# Designing a nanobody against an SRPBCC family protein

The target is an SRPBCC family protein from a Chloroflexota bacterium.

Target sequence: MHIVHVATVTDTFRSAPDRIYRVLKGVAEGHGGELEWAEVIDRTGDRLLCDFWTEIQLARGHSFRFRTRETVELDPPFQLHYRHRSGPSRGLAETISIGAASSGLARVTYRAFYASPRRPFSLLFAFFAKPVAHLFMRAHYRELRRSVERSR

Starting nanobody, numbered sequentially: QVQLQESGGGLVQAGGSLRLSCAASEHTSSIFSMGWFRQAPGKEREFVAAISSTSGSTYYADSVKGRFTISRDNAKRTQYLQMSSLKPEDTAVYYCAAKIGSYRYFSAEDVDYWGQGTQVTVSS

Predicted structure:
């Protein structure tokens, strides 16, 4: 198995780390999210099988919606792990890590890796997926910020 | 490419102790948990123990609880398996494993990095 780094995206939030964790856990459990939402297919403890729906806004008010099947492992108190189980992104592994930063701040780090039995496919996937991952994660961080900052 | 290297295997008498080590060849942000599997002749590879690389939390198979202790030294990028009260049925090849994921859900199919294995033989 060949593992290739796809992206690392970090941002800082005016929130306690445990509040951020609860919001992200809630999304994976089917509680909210406008950009991305989940439908829980199966669950064993802190391991969930989910369908995630993502909506990409296109020009002229059109949008494209797609579904990814993922295993989510809730790793309290401050990590979540996602693994893509089907489709063209099968083998993508993502981790969100939440840590304390300077006074009153939390740092959220997204890391994505691609696992493939063939090294050339892993490199090609990572090359094309990297800019997409950055764009999606910037959008996700904007939504997360709205959820955890500014009195709500 | 991360490589995992085990050491510390060998022959030991029943009731004895042995410490296995597993070192990662380089620092990587992709390893979130590490663990050990073992495979006896004619049997399937089975889970032994796992540890979170971030929190240090541990999880053990029932067959080794109370006898084996997994630990880590992040500065050395090394994980250890302290085996005590060894029994002949602990005889196996022991494999270091690492995962992009939780230490609590360690199945062989979810392992992202494997070591080459080290033999542990427990004589009567």
């Amino acid at each position: 198995m060949h593992i290739v780094h796809v992206a690392t995206v970090t941002d800082t939030f005016r929130s306690a780390p445990d509040r951020i964790y609860r919001v992200l856990k809630g999304v994976a459990e089917g509680h909210g999210g406008e950009l991305e939402w989940a439908e829980v297919i199966d669950r064993t403890g802190d391991r969930l099988l989910c369908d995630f729906w993502t909506e990409i806004q296109l020009a002229r008010g059109h949008s494209f919606r797609f579904r990814t099947r993922e295993t989510v492992e809730l790793d309290p108190p401050f990590q979540l792990h996602y693994r893509h189980r089907s489709g063209p992104s099968r083998g993508l592994a993502e981790t969100i890590s939440i840590g304390a930063a300077s006074s009153g701040l939390a740092r959220v780090t997204y890391r994505a890796f691609y696992a493939s039995p063939r090294r050339p496919f892993s490199l090609l996937f990572a090359f094309f997926a990297k800019p997409v991952a950055h764009l999606f994660m910037r959008a996700h961080y904007r939504e997360l910020r709205r959820s955890v900052e500014r009195s709500r | 490419q991360v490589q995992l290297q085990e050491s510390g295997g060998g022959l030991v008498q029943a009731g004895g102790s042995l410490r296995l080590s597993c070192a990662a060849s380089e620092h990587t942000s992709s390893i979130f948990s590490m663990g050990w599997f073992r495979q006896a002749p004619g049997k399937e590879r089975e889970f032994v123990a796992a540890i979170s690389s971030t929190s240090g939390s541990t999880y053990y198979a029932d067959s080794v609880k109370g006898r084996f202790t997994i630990s880590r030294d992040n500065a050395k990028r090394t994980q250890y398996l302290q085996m005590s009260s060894l029994k002949p049925e602990d005889t196996a090849v022991y494999y270091c494993a690492a995962k992009i994921g939780s230490y609590r859900y360690f199945s062989a199919e979810d392992v992202d990095y494997w070591g080459q294995g080290t033999q542990v033989t427990v004589s009567s």

All structures and binding effects here are computed, not measured, and may be mistaken.

## Contacts across the binding loops

Problem: What consequence do S to K at position 30, T to I at 54 and Y to H at 105 have for binding?

Solution: Predicted binding becomes far weaker. In the parent, the best design so far, S30 in CDR1 rests on target F113, and T54 in CDR2 grazes target Q79. Y105 in CDR3 lies against target D46, R47 and E73 and hydrogen-bonds to the D46 backbone. Histidine may be too short for that, but the variant has no reliable pose and the blame cannot be divided.

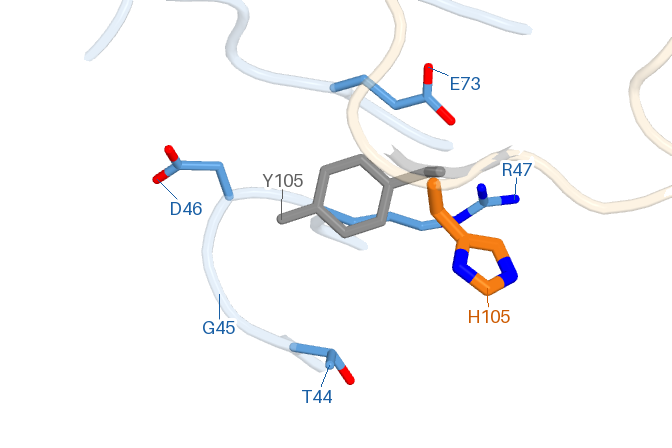
Y to H at 105 near target D46, R47 and E73, overlaid on the parent's pose, with the old side chain gray, the new orange and target residues blue. Only one of the repeated predictions is pictured each time, with dashes for its possible hydrogen bonds; the text goes by what most predictions agree on, which may be fewer bonds.

Problem: In which direction does Y to K at position 113 push binding?

Solution: Nowhere; predicted binding stays about level. This CDR3 residue keeps touching target I3 and gains a hydrogen bond to the target M1 backbone. Elsewhere, binder Q1 meets target H2 while binder S102 leaves target D75, so gains and losses may cancel. The parent stays.

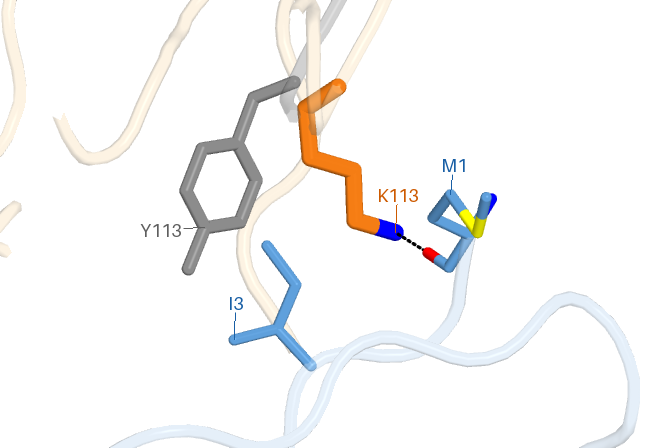
Y to K at 113 beside target M1 and I3.

Problem: Would the variant with I to T at position 31 bind more weakly than the parent, or more strongly?

Solution: Probably neither; the predictions are roughly equal. In CDR1, isoleucine has no steady partner, whereas threonine touches target T95 and R111. The added contact brings no evident benefit and is not kept.

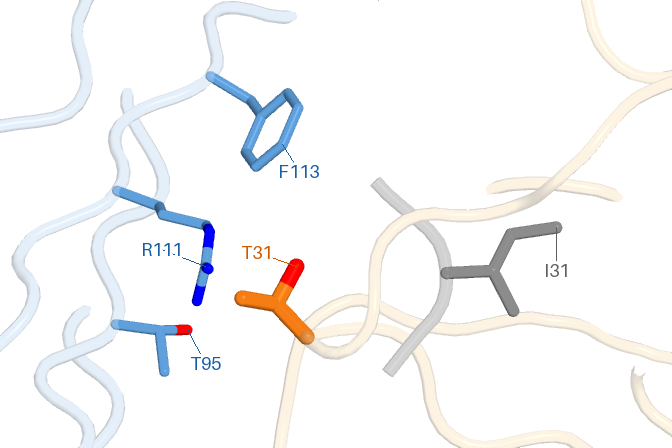
I to T at 31 near target T95, R111 and F113, with the old binder overlaid on the new pose.

## CDR3 and the target's charged residues

Problem: Can you tell me whether G to D at position 101, R to Y at 104 and Y to G at 105 improve or worsen binding?

Solution: They worsen predicted binding greatly, leaving no dependable pose. Binder R104 normally forms a salt bridge with target D46 and a hydrogen bond to the target L74 backbone. Tyrosine lacks its charge, glycine removes the ring at 105, and aspartate at 101 puts an acid near target E73. Any of these could contribute.

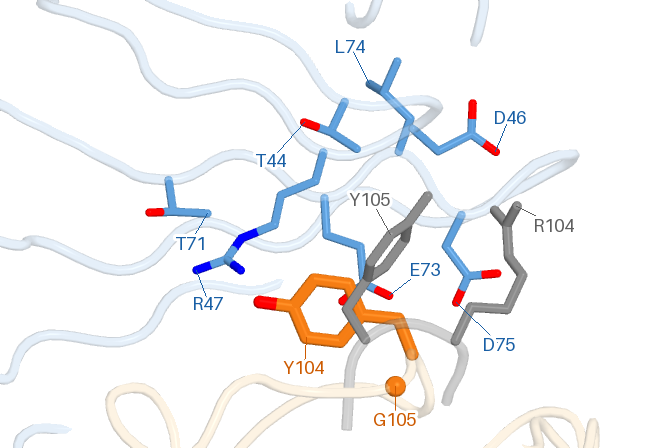
R to Y at 104 and Y to G at 105 near target D46, R47, E73 and L74.

Problem: Will S to A at position 30, R to G at 104 and D to S at 110 let the binder engage more strongly?

Solution: No, far less strongly in the model, which finds no convincing pose. Binder R104 pairs with target D46, and binder D110 with target R47 and R85. Removing both charges is a plausible cause, though trimming S30 beside target F113 may also matter.

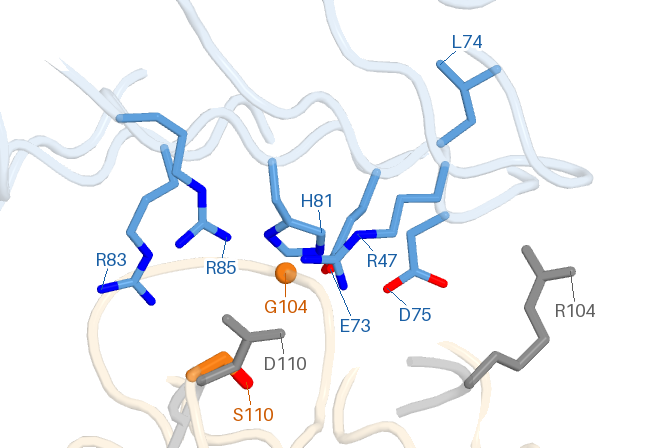
R to G at 104 and D to S at 110 near target R47, L74 and R85, overlaid on the parent's pose.

Problem: Is the variant with D to S at position 110, D to E at 112 and Y to Q at 113 worse at binding?

Solution: Yes, it is predicted to be much worse, with no settled pose. Serine again removes the charge facing target R47 and R85. Glutamate retains the charge that pairs with target R83, while glutamine replaces the ring against target I3. Position 110 is a suspect, but is not isolated here.

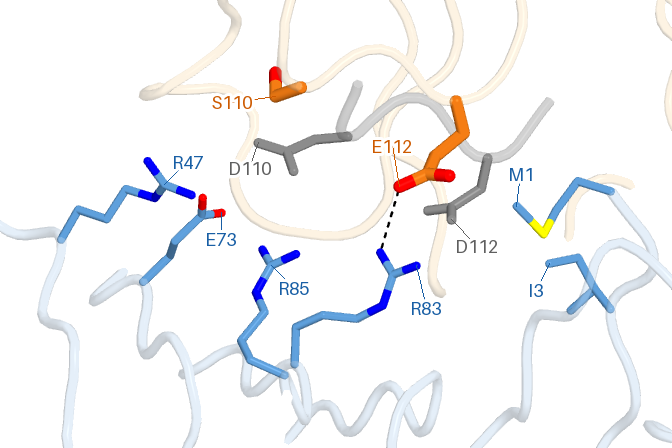
D to E at 112 and D to S at 110 near target I3, R47, R83 and R85.

Problem: What does R to L at position 104 do to binding?

Solution: Predicted binding becomes far weaker, and the pose uncertain. Leucine offers greasy bulk but neither the salt bridge to target D46 nor the hydrogen bond to the target L74 backbone. This lone replacement suggests that arginine's long, charged side chain is an anchor.

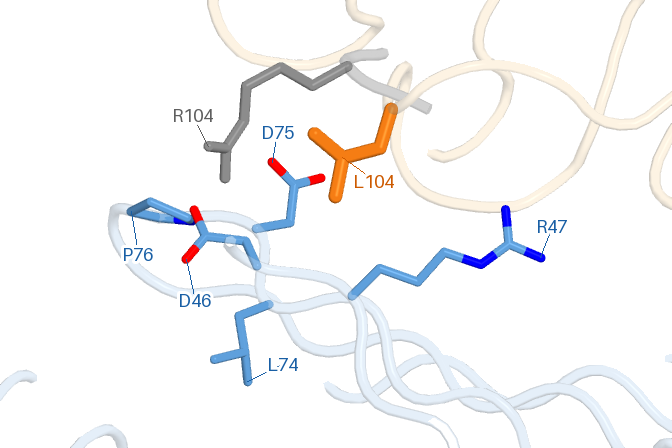
R to L at 104 beside target D46 and L74.

Problem: Which way does S to F at position 102 push binding?

Solution: Sharply downward in the prediction, with no trustworthy pose. Binder S102 sits against target E73 and D75, its backbone hydrogen-bonded to E73. A large nonpolar ring probably fits poorly in this close, acidic spot.

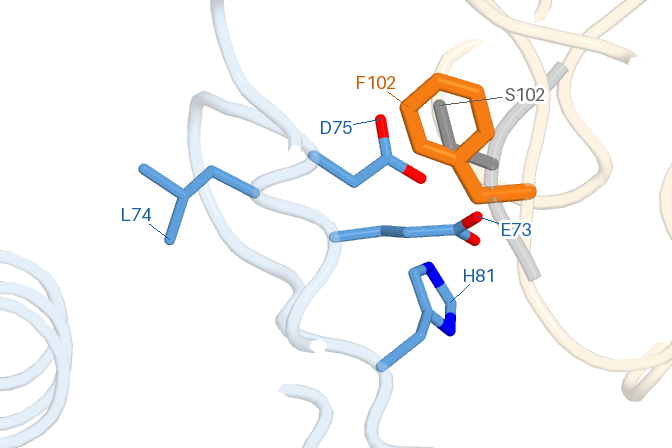
S to F at 102 beside target E73 and D75.

Problem: Would F to Y at position 32, Y to R at 103 and D to Y at 112 make binding weaker or stronger?

Solution: Much weaker, the model suggests, and no clear pose emerges. Binder F32 lies on target Q79, H81 and T95, while binder Y103 only brushes target D75. Tyrosine at 112 gives up the salt bridge to target R83, a possible cause that these combined replacements cannot establish.

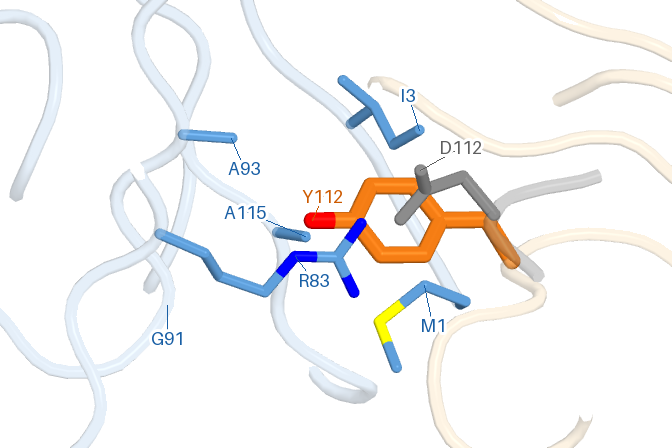
D to Y at 112 near target M1, I3 and R83.

Problem: Does D to L at position 110 improve or worsen binding?

Solution: It worsens predicted binding severely, leaving the pose unresolved. Leucine cannot form aspartate's salt bridges with target R47 and R85. Those attractions apparently outweigh any repulsion from nearby target E73, which fits the results for both variants carrying serine here.

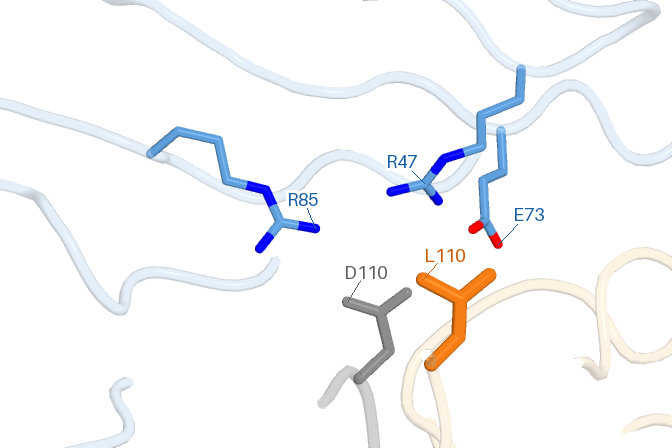
D to L at 110 among target R47, E73 and R85.

## CDR1, CDR3 and the target's strands

Problem: Will F to L at position 32, S to G at 102 and Y to R at 105 strengthen engagement?

Solution: No, modelled binding is far weaker, without a credible pose. The binder loses its ring on target Q79, H81 and T95, and its small side chain beside target E73 and D75. Arginine at 105 also replaces a ring and could repel target R47. Their separate effects are unknown.

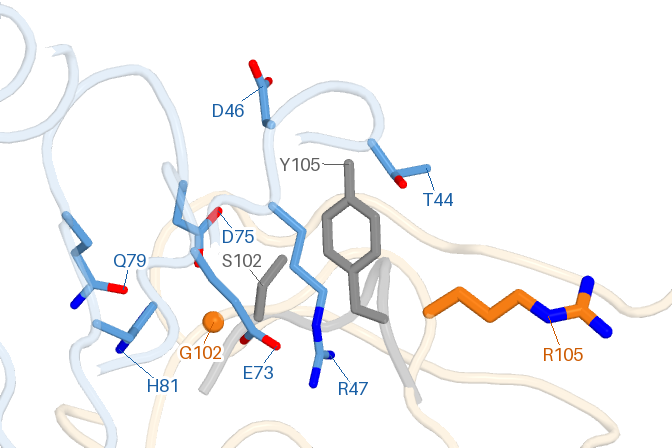
Y to R at 105 and S to G at 102 near target D46, R47, E73 and D75, overlaid on the parent's pose.

Problem: Is the variant with only F to Y at position 32 a worse binder?

Solution: No, it is predicted to be about equivalent. The ring loses contact with target Q79, H81 and T95 and just grazes target I3, so those original contacts seem dispensable. The starting design remains the parent.

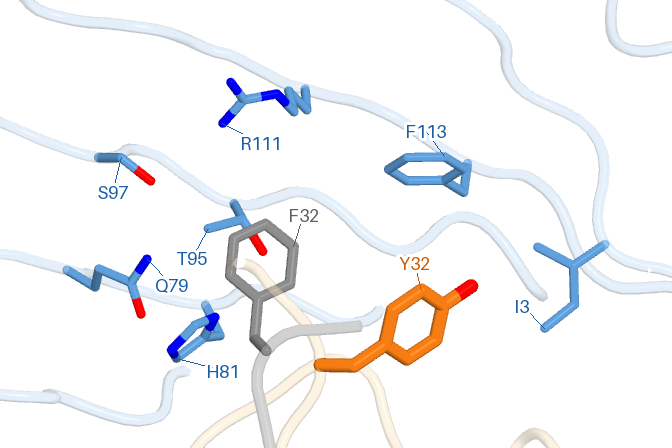
F to Y at 32 near target I3, Q79, H81 and T95.

Problem: What consequence do S to D at position 29, S to G at 102 and D to E at 112 have?

Solution: Predicted binding becomes stronger, and this variant becomes the parent. Binder S29 hardly reaches target R111, but D29 forms a salt bridge with it, and binder S30 adds a hydrogen bond. G102 keeps the backbone hydrogen bond to target E73 without a side chain. The longer E112 retains target R83 and I3 and also reaches M1. Nearby, binder F32 settles on target I3 and binder D110 on target R83. The credit belongs to the set.

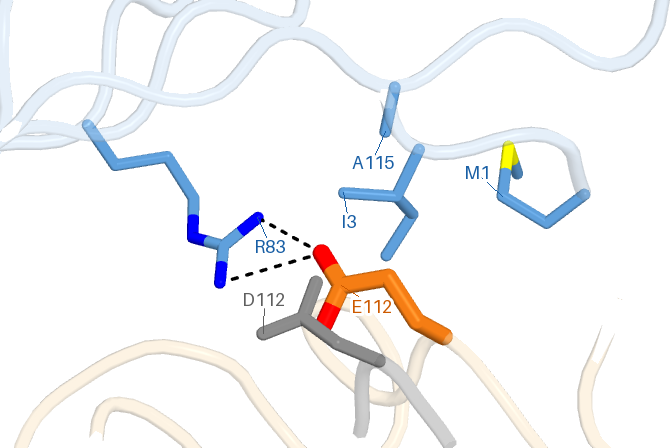
D to E at 112 beside target M1, I3 and R83.

Problem: In which direction does Y to K at position 113 push binding in this new parent?

Solution: Upward, by prediction, and it is carried forward. Tyrosine's packing on target M1 and I3 gives way to a hydrogen bond with the M1 backbone. That bond also appeared earlier without benefit, so contacts alone do not explain the gain. The changed surroundings, perhaps neighboring binder E112, may matter.

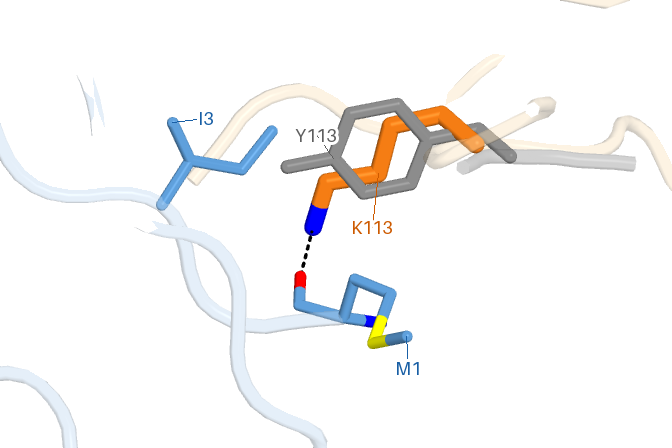
Y to K at 113 in the new parent, beside target M1 and I3.

Problem: Would Y to I at position 103, Y to R at 105 and E to F at 112 bind more weakly or more strongly?

Solution: Far more weakly, the model indicates, with no reliable pose. Binder Y103 has little contact to lose. Replacing Y105 removes the ring on target D46, R47 and E73, and replacing E112 removes a salt bridge to target R83. Either loss could be responsible, and the parent stays.

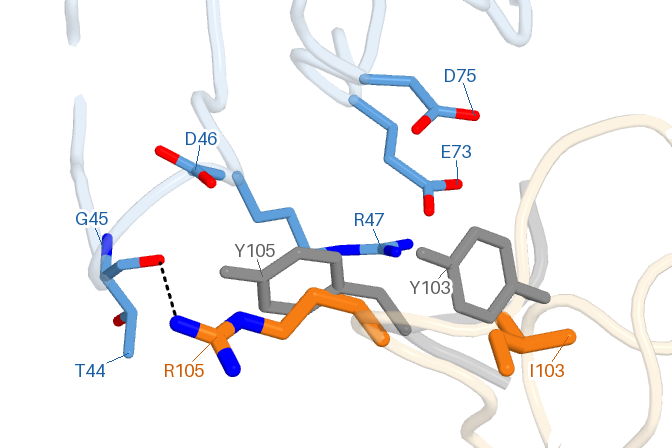
Y to R at 105 and Y to I at 103 near target D46, R47, E73 and D75.

Problem: Can you tell me whether K to R at position 99 improves or worsens binding?

Solution: It improves predicted binding and is kept. This CDR3 residue retains its salt bridge with target E73, which arginine's broad, charged tip may suit better. However, it now lies near the like charges of target R83 and R85, and binder G102 loses its hydrogen bond to E73, so the contacts do not readily explain the gain.

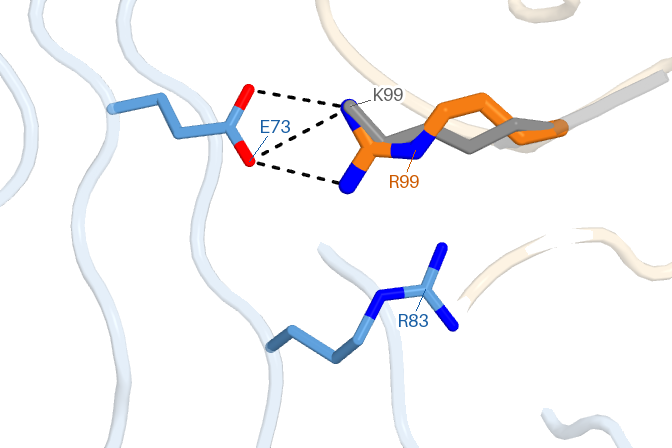
K to R at 99 beside target E73 and R83.

## The whole interface

The best design carries D29, R99, G102, E112 and K113. It is predicted to bind far better than the start, with a confidently modelled interface.

Final sequence: QVQLQESGGGLVQAGGSLRLSCAASEHTDSIFSMGWFRQAPGKEREFVAAISSTSGSTYYADSVKGRFTISRDNAKRTQYLQMSSLKPEDTAVYYCAARIGGYRYFSAEDVEKWGQGTQVTVSS

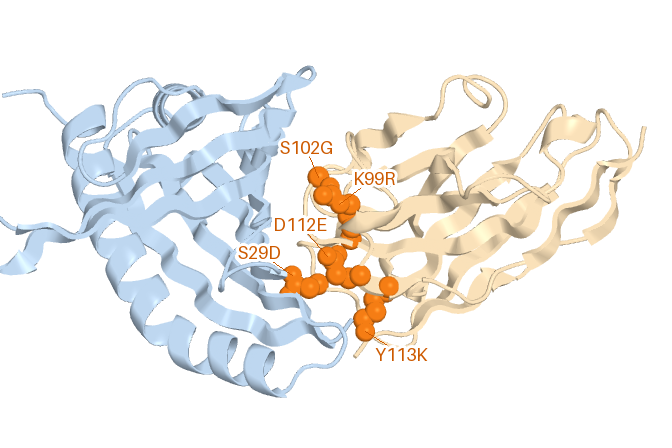
The final complex, with the target pale blue, the binder pale orange and side chains that differ from the start as orange spheres.

The predictions favor a binder that matches this target's charges, mainly through CDR3. They most clearly favor arginine at binder position 104 for target D46, and aspartate at 110 for the target's arginines, R83 and R85 in the final pose. Arginine at 99 suits target E73. Acids at 29 and 112 pair with target R111 and R83, though their benefit appears only in combination, and lysine at 113 helps in that setting.

Around these charges, the predictions favor a small residue at binder position 102 and keeping Y105 against target D46, R47 and E73, although Y105 is never replaced alone. Binder I100, never varied, supplies nonpolar contact with target A93 and F113. They disfavor bulk at 102, uncharged residues at 104 or 110 and, less certainly, aromatic rings at 112.